A binder for this SpoVT / AbrB like domain protein from Bacillaceae has to satisfy a chemically mixed site. Greasy side chains on the target's strands lie close to charged residues and stretches of backbone, so covering the nonpolar surface risks burying polar groups without a partner. The structures and binding effects described here all come from computation, not experiment.

The target sequence is: MYEIGTFPDKLTDTGLFCILNRTQSITIPIIIRDTLSLTAGDEVIVGLTSNSKELLIQKLIGQTLENIMIISNKGSIRIPEELMKTLYLKKGEVFHIYISIDESVILLKSKNYRA

The starting design, an 80-residue minibinder, is: MKERIILMLKAIIYQLDEIGIMEEYYELQNEKNEGAKKARKKLKKSVKKLLKKVKKAEGGFEELEKEAFKFLDEAEKLMQ

Here is the predicted structure of the unmutated complex.
Amino acid sequence: MYEIGTFPDKLTDTGLFCILNRTQSITIPIIIRDTLSLTAGDEVIVGLTSNSKELLIQKLIGQTLENIMIISNKGSIRIPEELMKTLYLKKGEVFHIYISIDESVILLKSKNYRA
Amino acid sequence: MKERIILMLKAIIYQLDEIGIMEEYYELQNEKNEGAKKARKKLKKSVKKLLKKVKKAEGGFEELEKEAFKFLDEAEKLMQ
């Protein structure tokens, strides 16, 4: 069982992307935050997909709590150090953003920068 | 390496555009620093110039990547 949620049926490619900053955080575009009703101070679960290859962000449902992060005033979410190590993430990594509105899920798909 | 730098610079430009959207969002309260707007627009121009340079470059990508990381840090500073 992967760390958060179930397999989303279908994820929508938003055509948007974000970049991993020096502070080990990413900023979710405001249009996505509005679509998913995410605001500053909200709690989210940051985890991995079942194949442990991509970051999955889901609004906290109020049950099992692991890797809970807080959305900043500027829409930024810090990536847990454990996940940084597991995925070998470094500053400058670019993520393409996919969402599921029905499941309130954000998937961050990265291109391996070590091509 | 060239392709990675291009992707980074495009993402930095996108992040700067997101800051611009948030500036408009907060201007309903009329609290925004006009100097920050000017700095953002100037930074975006610089990033676009570097992107153009990288697309035409045939070498020196280590130096160009260092410049890209500097711009990433500057953009993050504007988020704070």

The binder meets the target with its first and third helices. On the first, Leu7, Ala11 and Tyr14 cover a patch that includes the target's Phe17, Ile19 and Val94, while Glu18 hydrogen-bonds to the backbone of target Ile30. On the third, Asp73 pairs with the target's Arg22 and Lys91. Each step mutates the running best, which is initially this design.

We begin with Leu7Met, Leu72Phe and Met79Ser, which together weaken the predicted interaction. Met7 adds contact with target Phe17, but Phe72 trades target Lys91 for Asn21, and the small Ser79 gives up target Thr27 and a backbone hydrogen bond to Lys74. The binder also shifts, making blame hard to assign. The starting design stays.

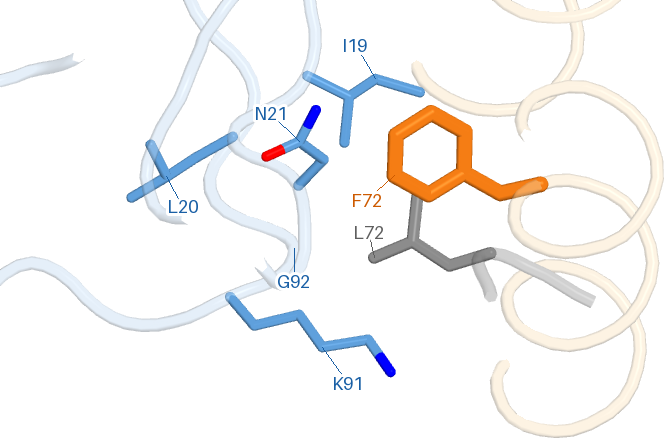
Leu72Phe near target Ile19, Asn21 and Lys91, with the old side chain gray, the new one orange and target residues blue. The close-ups each come from a single predicted structure, whose polar contacts are dashed; the text counts only contacts that most of the models share.

With Tyr14Gln, on the first helix, the binder is predicted to be tighter and becomes the running best. Tyrosine lies against the target's Leu16, Phe17 and Pro29. Glutamine lets go of Pro29 but keeps the others and hydrogen-bonds to the Phe17 backbone. Its amide probably satisfies a polar group that the ring left unpaired, although contacts change elsewhere too, with binder Glu76 leaving target Thr23.

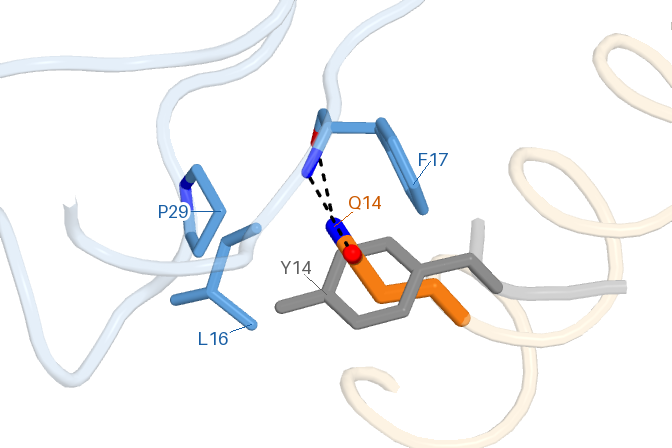
Tyr14Gln beside target Leu16, Phe17 and Pro29.

For Glu18Asp, Asp73Glu, Glu76Ser and Met79Phe, the computed verdict is strongly destabilizing for binding. No reliable bound arrangement emerges, so there are no new contacts to read. The original residues reach the target's Ile30, Arg22, Lys91, Asn21 and Lys74, and changing them together may disturb too many anchors. The set is dropped.

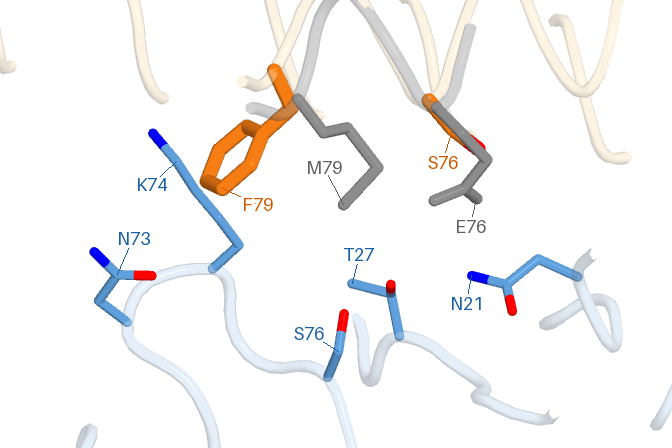
Met79Phe and Glu76Ser laid onto the earlier pose, near target Asn21, Thr27 and Lys74.

The Ala11Lys variant is expected to lose much of its affinity and is also discarded. Alanine on the first helix sits against target Ile19 and Val94, whereas with lysine the binder cannot be placed with any certainty. A long, charged side chain probably has neither room nor a partner in this nonpolar spot.

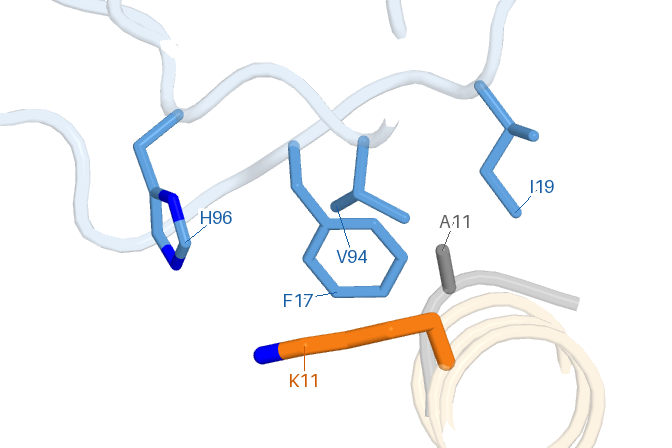
Ala11Lys among target Phe17, Ile19, Val94 and His96.

As a result of Tyr25Arg, Glu76Asp and Lys77Glu, predicted affinity rises, and all three are carried forward. Positions 25 and 77 previously make no lasting contact. Now Arg25 on the first helix touches target Ile30 and forms a salt bridge with Asp34, while Glu77 on the third pairs with target Arg22. The shorter Asp76 retains the hydrogen bond to target Asn21. Matching charges is a plausible explanation, but the contributions cannot be separated.

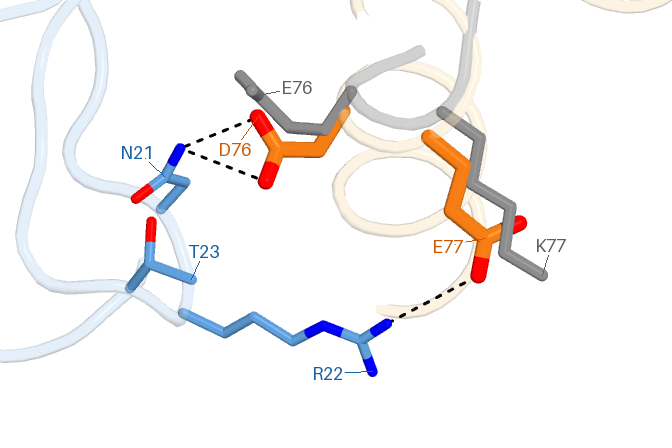
Glu76Asp and Lys77Glu beside target Asn21, Arg22 and Thr23.

The thing to know about Lys10Leu, Ile21Val and Asp76Phe is that they leave the modelled interaction about the same. Position 10 only grazes target Phe17 either way, and Val21 still touches Ile30. Phe76 loses the hydrogen bond to target Asn21 but spreads across Asn21, Arg22 and Thr23, so added surface may offset the lost polar contact. The running best stands.

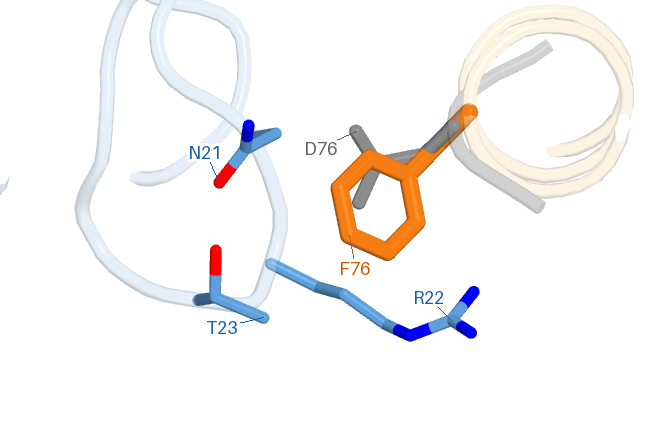
Asp76Phe against target Asn21, Arg22 and Thr23.

Phe69Tyr, on the third helix, gives a binder predicted to be on par with the running best. Both rings rest against target Lys91 and Gly92, and tyrosine adds a hydrogen bond to the Lys91 backbone. Such a bond may only repay the cost of taking the hydroxyl away from water. Phenylalanine stays.

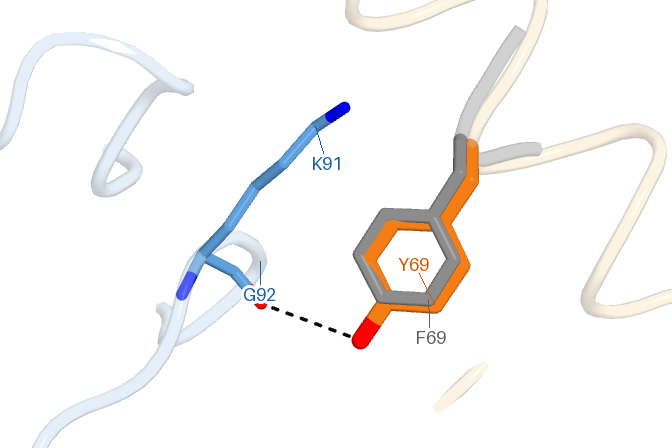
Phe69Tyr next to target Lys91 and Gly92.

The next step combines Arg4Glu, Glu18Asp, Ile21Leu and Met22Tyr on the first helix, and the computed verdict is stabilizing for binding. Asp18 keeps glutamate's contacts with target Pro29 and Ile30, including the backbone hydrogen bond. Position 22 switches from target Ile30 to Lys74, whose long side chain can suit an aromatic ring, and the backbone of binder Leu78 gains a hydrogen bond to that lysine. Glu4 loses a faint contact with target Asn112, and Leu21 only brushes Ile30. Gathering around Lys74 may be what helps, though no mutation is isolated. This is the new running best.

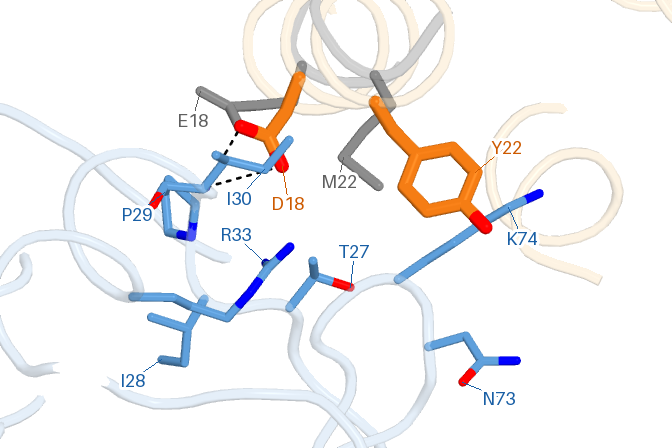
Glu18Asp and Met22Tyr near target Pro29, Ile30 and Lys74.

A variant with Asp18Asn, Tyr22Met and Asp73His is expected to lose a great deal of affinity. Asn18 preserves aspartate's contacts, but Met22 returns from target Lys74 to Ile30, and His73 forfeits the salt bridge to target Lys91. Binder Asp76 also loses its hydrogen bond to target Asn21. Removing acids near a lysine- and arginine-rich surface could be costly. None of these mutations is kept.

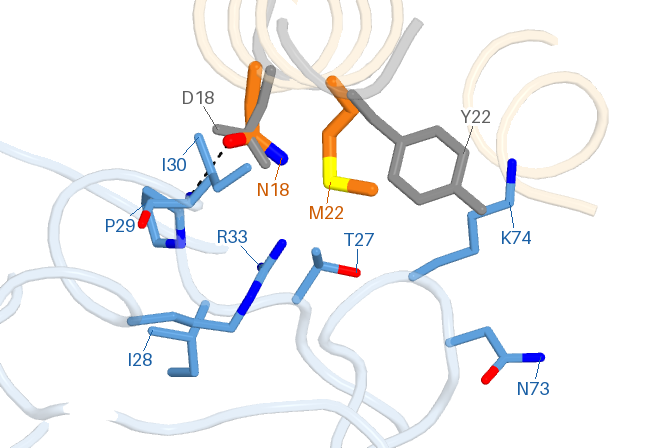
Asp18Asn and Tyr22Met near target Pro29, Ile30 and Lys74.

With Gln29Glu, predicted affinity is neither gained nor lost. This binder loop position has no lasting contact in either form, so the new charge presumably faces water. Glutamine remains.

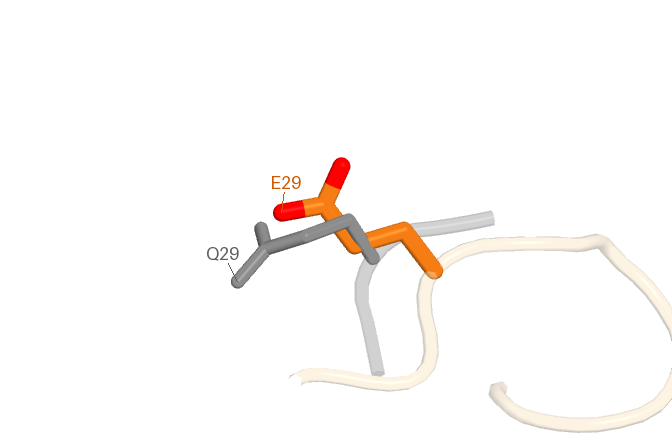
Gln29Glu, with no target residue close enough to be drawn.

Asp18Leu, Asp73His and Asp76Glu together weaken the modelled interaction. Leu18 touches target Leu16 and Pro29, but its side chain cannot hydrogen-bond to the Ile30 backbone. His73 again loses target Lys91, while Glu76 holds on to Asn21. The binder shifts, separating its Tyr22 from target Lys74 and its Arg25 from Asp34. The new greasy contact seems insufficient to replace the polar anchors, and the running best is retained.

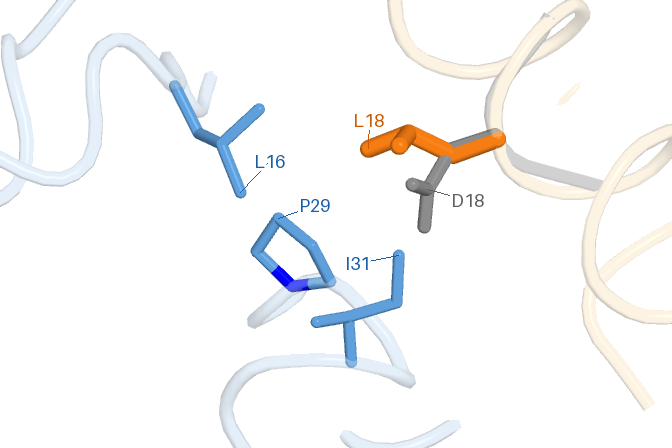
Asp18Leu near target Leu16, Pro29 and Ile31, with the old binder laid onto the new pose.

After Glu67Gln, the binder is expected to hold about as tightly as the running best. Although position 67 belongs to the third helix, neither side chain engages the target, which probably explains why removing the charge matters little. The mutation is not adopted.

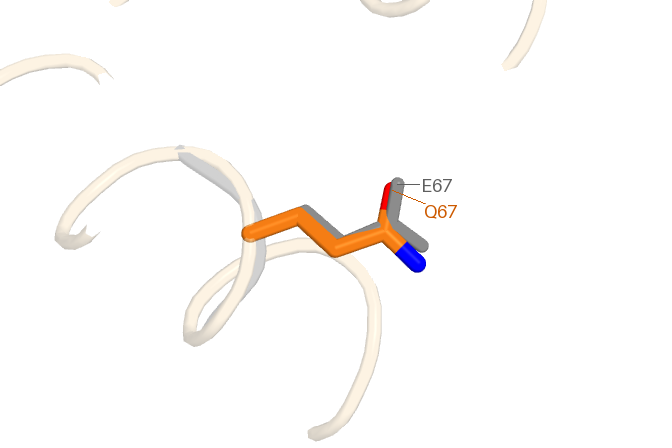
Glu67Gln, with no target residue near enough to show.

For Glu34Arg, the computed verdict is neutral for binding. Even a charge reversal creates no lasting target contact from this position on the binder's second helix. Glutamate stays.

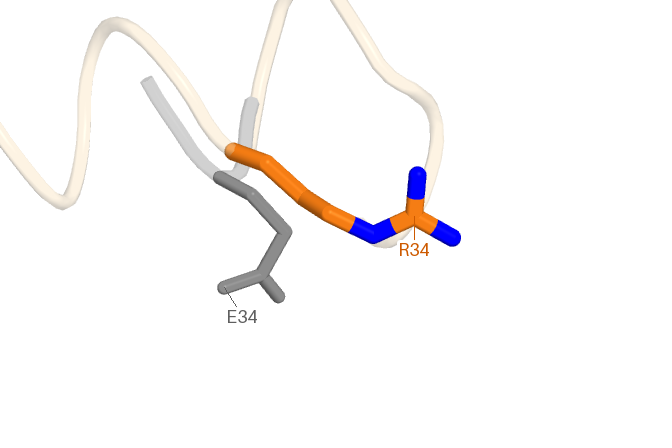
Glu34Arg, with no target residue within drawing range.

The variant carrying Ile12Phe, Gln14Leu and Tyr22Gln is predicted to lose affinity sharply. Leu14 still covers target Leu16 and Phe17 but lacks the backbone hydrogen bond. Phe12 loses a faint contact with target Ile19. Gln22 touches target Ile30 and Lys74, yet binder Leu78 loses its bond to Lys74. The missing hydrogen bonds are reasonable suspects, and the variant is set aside.

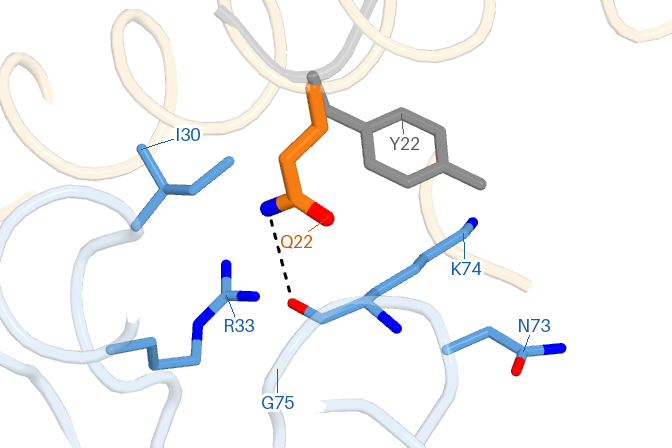
Tyr22Gln near target Ile30, Arg33 and Lys74.

As a result of Glu4Leu, Asp18Pro, Leu21Ile and Gln80Ser, much of the predicted affinity is lost. Pro18 abandons target Pro29 and Ile30, and proline, lacking a backbone NH, may also distort the first helix. Ile21 no longer reaches the target, and the binder shifts. Leu4 skims target Val94 and Asn112, and Ser80 settles against Lys74, but these additions do not appear to compensate. The running best is unchanged.

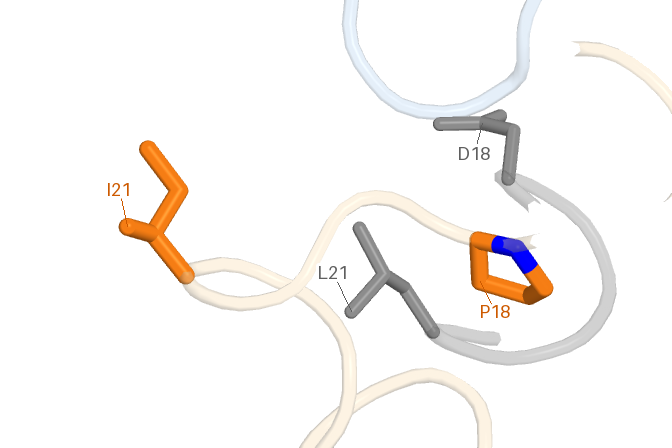
Asp18Pro and Leu21Ile, with the old binder laid onto the new pose and no target residue close enough to be drawn.

Gln14Thr, Tyr22Trp, Lys37Arg and Arg40Asn together greatly weaken the modelled interaction. The short Thr14 only skims target Leu16, Phe17 and Pro29 and loses the backbone hydrogen bond. Trp22 still meets target Lys74, and positions 37 and 40 on the second helix stay clear of the interface. Binder Asp73 regains a salt bridge with target Arg22. Position 14 is the likeliest cause, though it is not isolated here. These mutations are dropped.

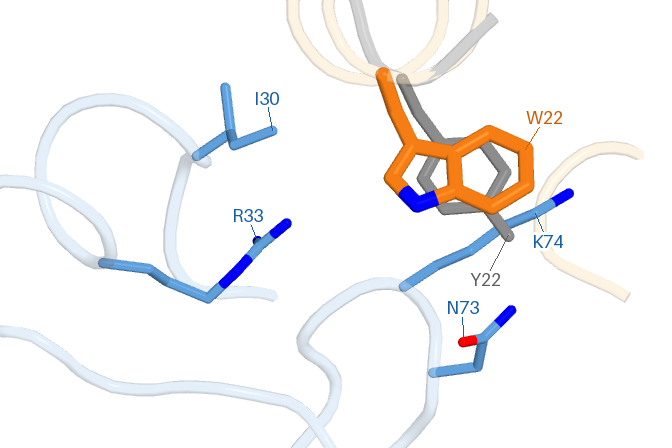
Tyr22Trp near target Ile30, Arg33 and Lys74.

The best design overall carries Arg4Glu, Tyr14Gln, Glu18Asp, Ile21Leu, Met22Tyr, Tyr25Arg, Glu76Asp and Lys77Glu. It is predicted to bind far better than the start, with a confidently modelled interface.

Its sequence is: MKEEIILMLKAIIQQLDDIGLYEERYELQNEKNEGAKKARKKLKKSVKKLLKKVKKAEGGFEELEKEAFKFLDEADELMQ

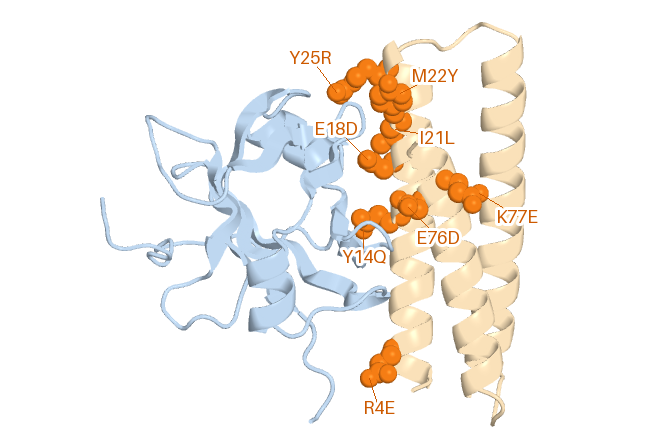
The whole final complex, with the target pale blue, the binder pale orange and side chains that differ from the start as orange spheres.

For this target, the predictions favor a snug nonpolar center with polar anchors around it. Binder Leu7, Met8, Ala11 and Leu72 cover the target's Phe17, Ile19 and Val94, while Phe69 rests on Lys91 and Gly92, and Met79 on Thr27 and Lys74. The clearest single preferences are a small nonpolar residue at binder position 11 and a glutamine at 14 that reaches the target's Phe17 backbone.

Evidence from combined mutations also favors a hydrogen-bonding side chain such as aspartate at binder position 18 for the target's Ile30 backbone, tyrosine at 22 against Lys74, arginine at 25 opposite Asp34, and aspartate at 73 opposite Lys91. Position 76, beside target Asn21, appears more tolerant, and the salt bridge first made by Glu77 does not persist in the final model. The predictions argue against lysine at 11 and, less directly, against leucine or threonine at 14, leucine or proline at 18, and histidine at 73. The charge changes tried away from the interface bring no predicted benefit.